# Fitting a nanobody to a DUF4183 domain

How does a binder grip a surface built largely of β-strands, where oily side chains lie among amides and acids? It has to cover the nonpolar groups without burying polar ones that have no partner. Our target, a DUF4183 domain-containing protein from Bacillaceae, poses this problem to a ranked series of nanobody variants. Every structure and change in binding here is a computer prediction, not a laboratory observation.

The target sequence: MENDKNKHVIHTKKVFDKRHVTTGIQIQVPVTVERKIADVETYQYNAIAAGEKRIYTSKDELTEYGSKGILSSEEYSYANLFVNGVLQPCVTYALEKDKLELKTEDVPLPGSPIIIQFITIYNNK

The starting nanobody: EVQLLESGGGEVQPGGSLRLSCAASGFPLSTNYDSWYRQAPGKQREWVSTIIPDGGTAYAESVKGRFTISRDNAKNTLYLQMSSLRAEDTAVYYCATMRLLRIGFHPIDDSTYWGQGTLVTVKP

Structure prediction before any mutation:
């Protein structure tokens, strides 16, 4: 014997079988779906522009306490490049493991901050 | 109001040392990119060194190994220790501080605050 504690909404049309003449009862149960914030990690690679330099590696990272360097594409969900505080279009650079390449005709003025923001978004489970 | 005040410039013989200071008021240096620049007579201003919020430092190739940038967060003061000075180091030295803002490829005045400069002269 089973207790009928079904609170689910059963979306059944009233048309089970016309010859059977069975009336379906449609029960709506309010369901509140809460939005869940995903786990997100942010990591920032910092370097400073130097001369005519177009290639930056993990050795160029400025930190006192260790660093993750420039991540491979499998280690993050997306990345943003900022030069002197301005977000750079993706077509103007290339990223791969341990390498940032600037593709613009000119280079940033020496002393300009170069920042790669790596963002990793994890599945909720 | 943001203010930067450099001091410590002066005359020195080749091979000598100087320590420049830049006292900041109106905001903490610890959260910014803090830099030294210099400008020799008749030349464009050139970048010398930068210290970033986490303490990382970078130097122009021409001064690497001879100059050391540091910051005292308690005194809100930026320093440049210069040693093994050469005639080509003669310039007006400027401190600068920058937040990461909406500014383009080049430092511009509304995102970078500059001091008035301090003269360093390396005598022959």
């Amino acid at each position: 014997m089973e207790n009928d504690k079904n609170k689910h909404v059963i979306h059944t049309k009233k048309v089970f079988d016309k010859r059977h003449v069975t009336t379906g009862i449609q029960i709506q149960v309010p369901v509140t779906v809460e939005r869940k914030i995903a786990d997100v990690e942010t990591y920032q690679y910092n370097a400073i522009a130097a001369g005519e330099k177009r290639i930056y590696t993990s050795k160029d990272e400025l930190t006192e306490y260790g660093s993750k360097g420039i991540l491979s594409s499998e280690e993050y969900s997306y990345a943003n490049l900022f030069v002197n505080g301005v977000l750079q279009p993706c077509v103007t650079y290339a990223l791969e493991k341990d390498k940032l390449e600037l593709k613009t005709e000119d280079v940033p003025l020496p002393g300009s901050p170069i920042i790669i923001q790596f963002i990793t978004i994890y599945n909720n489970k | 109001e943001v203010q930067l005040l450099e001091s410590g410039g002066g005359e020195v013989q080749p091979g000598g040392s100087l320590r420049l200071s830049c006292a900041a008021s109106g905001f903490p240096l610890s959260t910014n990119y803090d830099s030294w620049y210099r400008q020799a007579p008749g030349k464009q201003r050139e970048w010398v060194s930068t210290i970033i919020p986490d303490g990382g430092t970078a130097y122009a190739e021409s001064v690497k190994g001879r100059f050391t940038i540091s910051r005292d967060n308690a005194k809100n003061t930026l320093y440049l220790q210069m040693s093994s000075l050469r005639a080509e180091d003669t310039a007006v030295y400027y401190c600068a501080t920058m937040r990461l803002l909406r500014i383009g490829f080049h430092p511009i005045d509304d995102s970078t605050y500059w001091g008035q400069g301090t003269l360093v002269t390396v005598k022959p």

Numbering runs sequentially along each chain, not by an antibody scheme. Each mutant is compared with the parent sequence, the best design so far.

## 1. Position 55

Does binding survive G to I at position 55 intact? No, it is predicted to weaken. This CDR2 glycine only grazes the target's E64, and the mutant has no reliable bound structure. Perhaps the loop cannot accommodate a branched side chain. We keep glycine.

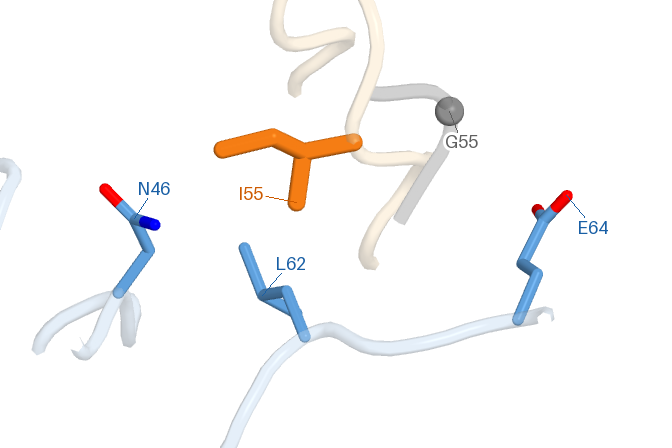
G to I at position 55 near target N46, L62 and E64, with the old residue gray, the new orange and the target's blue. The close-ups each come from a single predicted structure, whose polar contacts are dashed; the text follows the consensus of the predictions, so the two can differ.

## 2. Position 107

What is the effect of P to I at position 107? Favourable: predicted binding improves. The CDR3 proline merely brushes the target's N84, whereas isoleucine rests against its F82 and I115, plausibly burying more nonpolar surface. The nanobody also shifts, and its F105 gains contact with target I119. This mutant becomes the parent sequence.

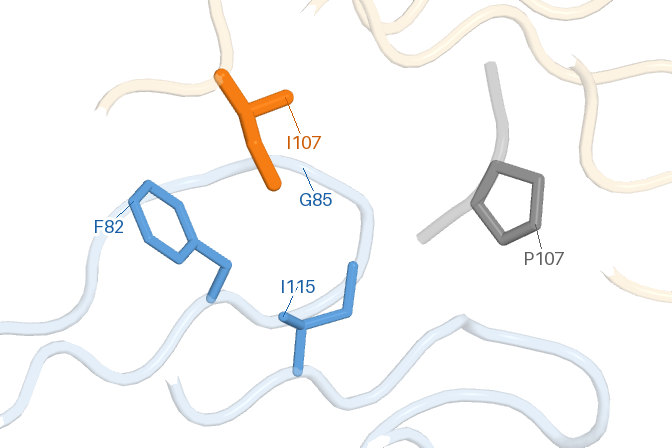
P to I at position 107 near target F82, G85 and I115, with the old binder overlaid on the new pose.

## 3. Positions 33 and 55

Are Y to N at position 33 and G to R at position 55 likely to make the binder stickier? No, we expect it to be far less sticky. In CDR1, Y33 hydrogen-bonds to the target's N46 and lies against its P113. The mutant cannot be placed reliably. Losing the ring may matter, but either mutation could be responsible, and we keep neither.

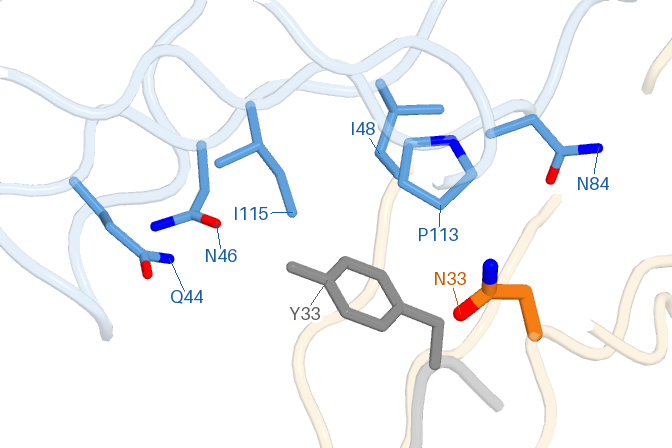
Y to N at position 33 near target N46, I48 and P113.

## 4. Positions 33 and 102

Are Y to M at position 33 and R to P at position 102 likely to harm binding? Yes, severe harm is predicted. Methionine lacks the hydroxyl that tyrosine offers target N46. The binder's R102 only skims target T42 and Q117, though proline could distort CDR3. With no dependable structure, the cause stays open, and the parent sequence stands.

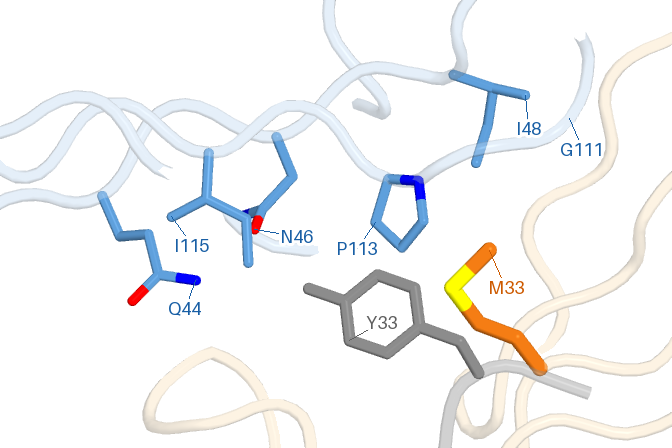
Y to M at position 33 near target N46, I48 and P113.

## 5. Position 100

Does L to M at position 100 gain or lose affinity? It is predicted to lose. The CDR3 leucine touches the target's P113, while methionine reaches both P113 and I115, so the contacts do not explain the loss. Leucine stays.

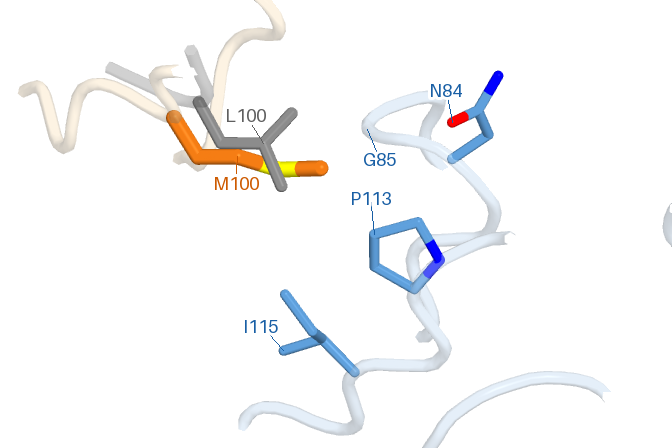
L to M at position 100 near target N84, G85, P113 and I115.

## 6. Position 33

Does binding survive Y to E at position 33 intact? No, modelled binding weakens sharply, and no convincing complex emerges. Glutamate replaces the ring that covers target P113 with a charge, which is probably costly to bury. We retain tyrosine.

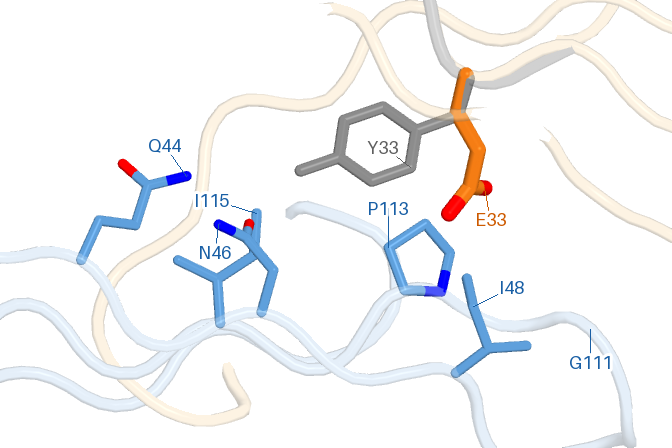
Y to E at position 33, overlaid on the parent pose near target N46, I48 and P113.

## 7. Position 33

How would you characterise the effect of Y to L at position 33? Very unfavourable: predicted binding suffers badly. Leucine supplies neither a hydrogen bond to target N46 nor a flat face for P113, and the mutant's placement is uncertain. Being nonpolar is apparently not enough, so tyrosine stays.

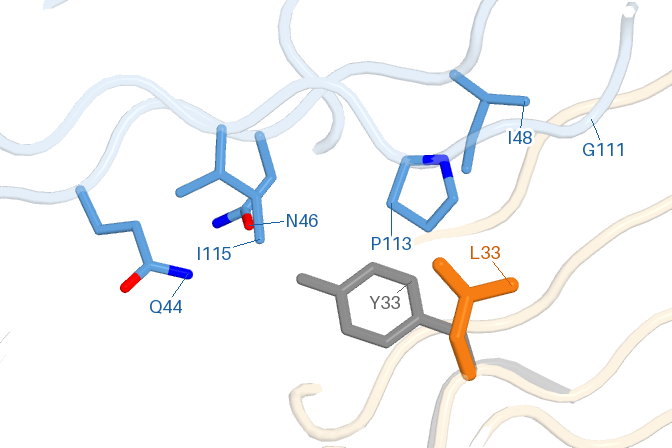
Y to L at position 33, overlaid on the parent pose near target N46, I48 and P113.

## 8. Positions 55 and 56

Should G to R at position 55 and G to Y at position 56 make the binder stickier? No, it is predicted to be much less sticky. These glycines lightly touch the target, G55 at E64 and G56 at L62 and T63. The mutant has no trustworthy pose, but bulky replacements may crowd the interface or strain CDR2. Both glycines remain.

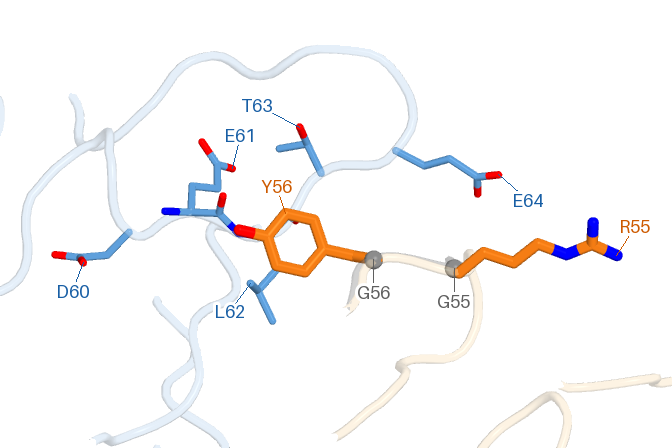
G to R at position 55 and G to Y at position 56, overlaid on the parent pose near target L62, T63 and E64.

## 9. Position 33

Is Y to W at position 33 likely to be harmful? No, it is predicted to help. Tryptophan gives up the hydrogen bond but spreads across the target's N46, I48, P113 and I115. Given how leucine and glutamate fare, a broad aromatic face seems to be what counts. Elsewhere, binder F105 picks up target V40, while binder A58 leaves target L62. We carry W33 forward.

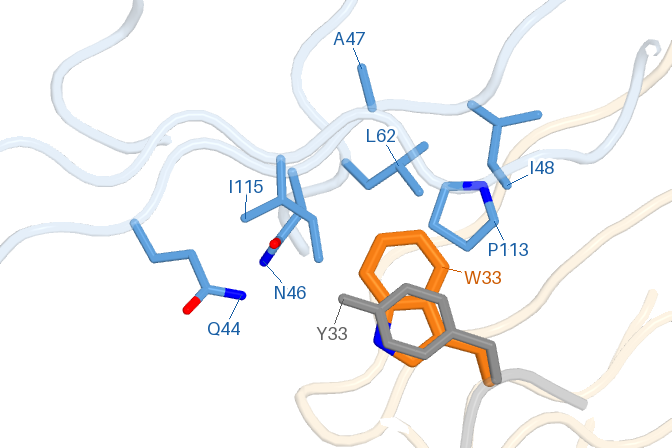
Y to W at position 33 near target N46, I48, P113 and I115.

## 10. Positions 54 and 109

Do D to N at position 54 and D to L at position 109 raise or lower affinity? Together they are predicted to raise it. In CDR2, D54 hardly meets target N46 and E64, whereas asparagine hydrogen-bonds to the backbone of target L62. In CDR3, position 109 trades contact with target G85 for N84, and F105 loses target V40. The new bond or the removal of two negative charges may help, but we cannot credit either mutation alone. Both enter the parent sequence.

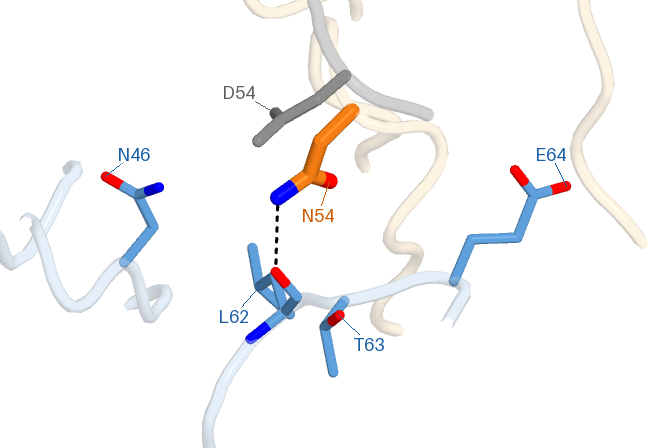
D to N at position 54 near target N46, L62, T63 and E64.

## 11. Positions 33 and 52

Does binding withstand W to V at position 33 with I to W at position 52? No, it falls steeply in the prediction, leaving no credible pose. Valine probably cannot cover the patch under W33, while tryptophan may be too large where the binder's I52 meets target N46 and L62. We keep neither.

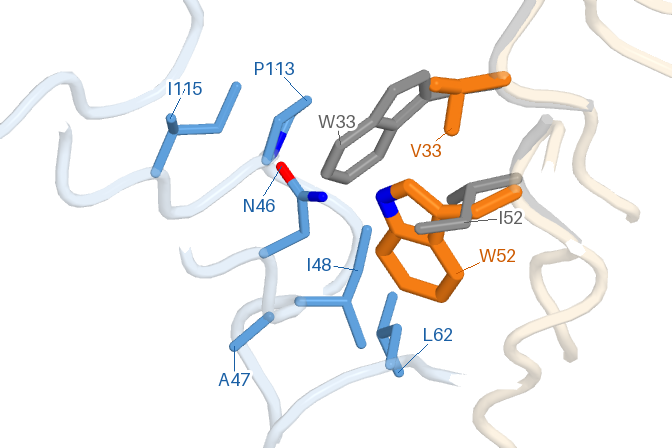
W to V at position 33 and I to W at position 52, overlaid on the parent pose near target N46, I48, L62 and P113.

## 12. Position 107

What does I to M at position 107 do? Its computed effect on binding is unfavourable. Methionine still meets the target's F82 but loses I115, suggesting that isoleucine's branched shape bridges the pair better. Isoleucine stays.

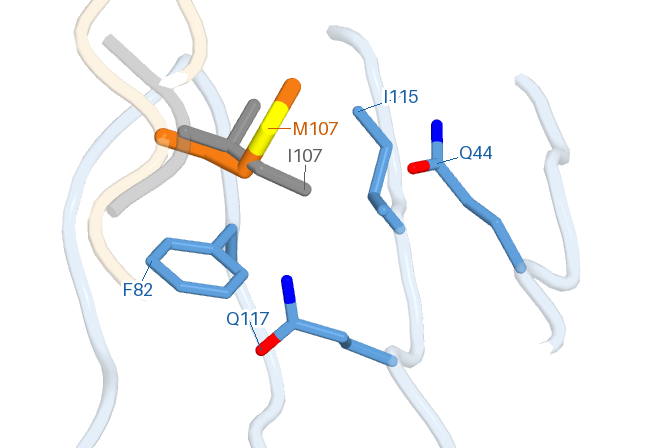
I to M at position 107 near target F82 and I115.

## 13. Position 106

Is H to G at position 106 likely to make the binder stickier? No, predicted binding is about unchanged. Either residue only grazes the target's F82, so this CDR3 side chain seems to contribute little. The parent sequence keeps histidine.

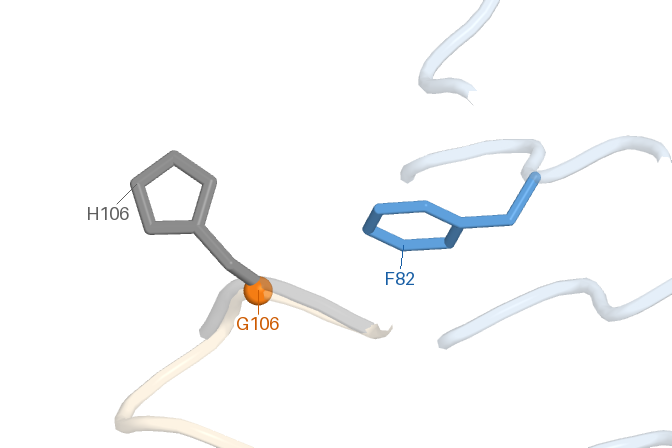
H to G at position 106 near target F82.

## 14. Position 52

Is I to S at position 52 likely to harm binding? Yes, the predicted harm is large. Serine still touches target L62 but loses N46, and the binder's N54 loses its hydrogen bond to the L62 backbone. Isoleucine may both fill space and hold its neighbour in position, and we retain it.

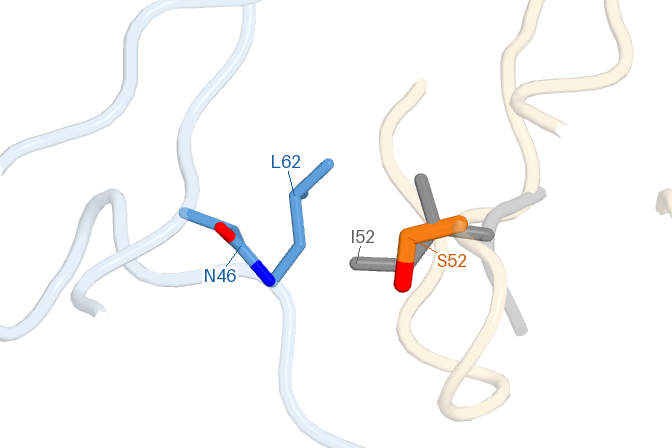
I to S at position 52 near target N46 and L62.

## 15. Positions 33 and 105

Do W to R at position 33 and F to W at position 105 gain or lose affinity? A large loss is predicted, with no reliable complex. Arginine brings charge to a mostly nonpolar patch. The binder's F105 rests on target I119 and hydrogen-bonds through its own backbone to target Q117, an arrangement a larger ring might disturb. We cannot separate these effects, and both mutations are dropped.

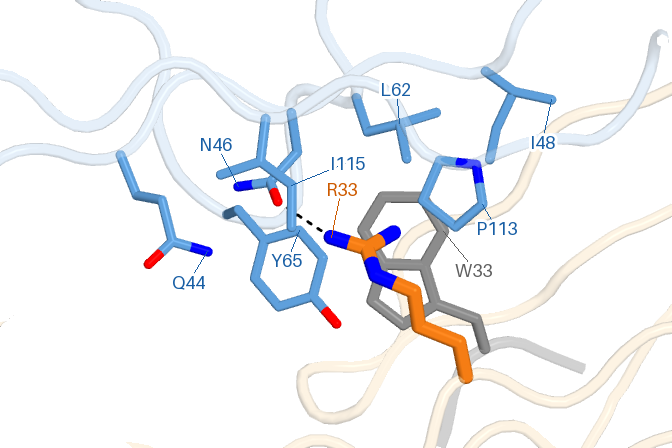
W to R at position 33 near target N46, I48, P113 and I115.

## 16. Position 98

Does binding survive M to F at position 98 intact? No, it is expected to weaken. Both side chains reach from CDR3 to the target's P113, so the contacts leave the difference unexplained. Methionine stays.

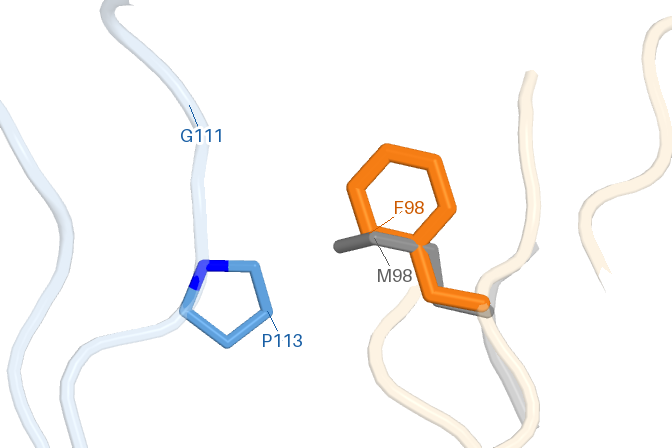
M to F at position 98 near target G111 and P113.

## What does this target want?

The best design is mutant 10, predicted to bind far better than the start. It carries W33, N54, I107 and L109.

Its sequence: EVQLLESGGGEVQPGGSLRLSCAASGFPLSTNWDSWYRQAPGKQREWVSTIIPNGGTAYAESVKGRFTISRDNAKNTLYLQMSSLRAEDTAVYYCATMRLLRIGFHIILDSTYWGQGTLVTVKP

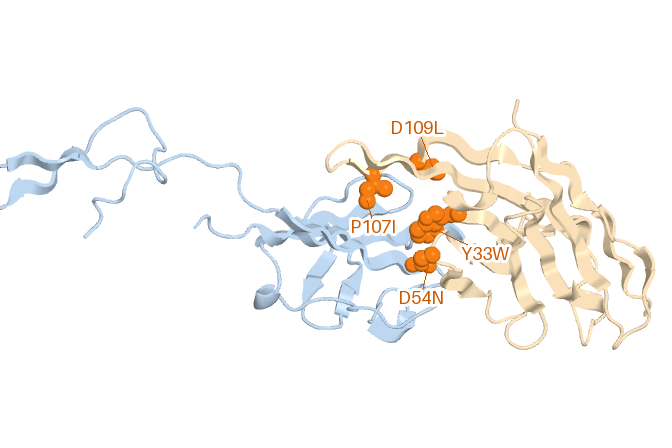
The final complex, with the target pale blue, the binder pale orange and side chains that differ from the start as orange spheres.

The predictions favour a broad aromatic at binder position 33, ideally tryptophan, over the target's N46, I48, P113 and I115. They favour branched nonpolar isoleucine at 52, against target N46 and L62, and at 107, bridging target F82 and I115. Asparagine at 54 and leucine at 109 are preferred as a pair over two aspartates.

Around these, the binder's W47 and T50 cover target I48, its M98 and L100 meet target P113, and its F105 engages target Q117 and I119. The side chain at 106 seems dispensable.

The predictions disfavour charged or non-aromatic residues at 33, a small polar residue at 52, and added bulk in the glycine pair at 55 and 56, although 56 is never tested alone. Even nonpolar swaps at 98, 100 and 107 can lower predicted affinity, so this surface appears to want the right shape as well as the right chemistry.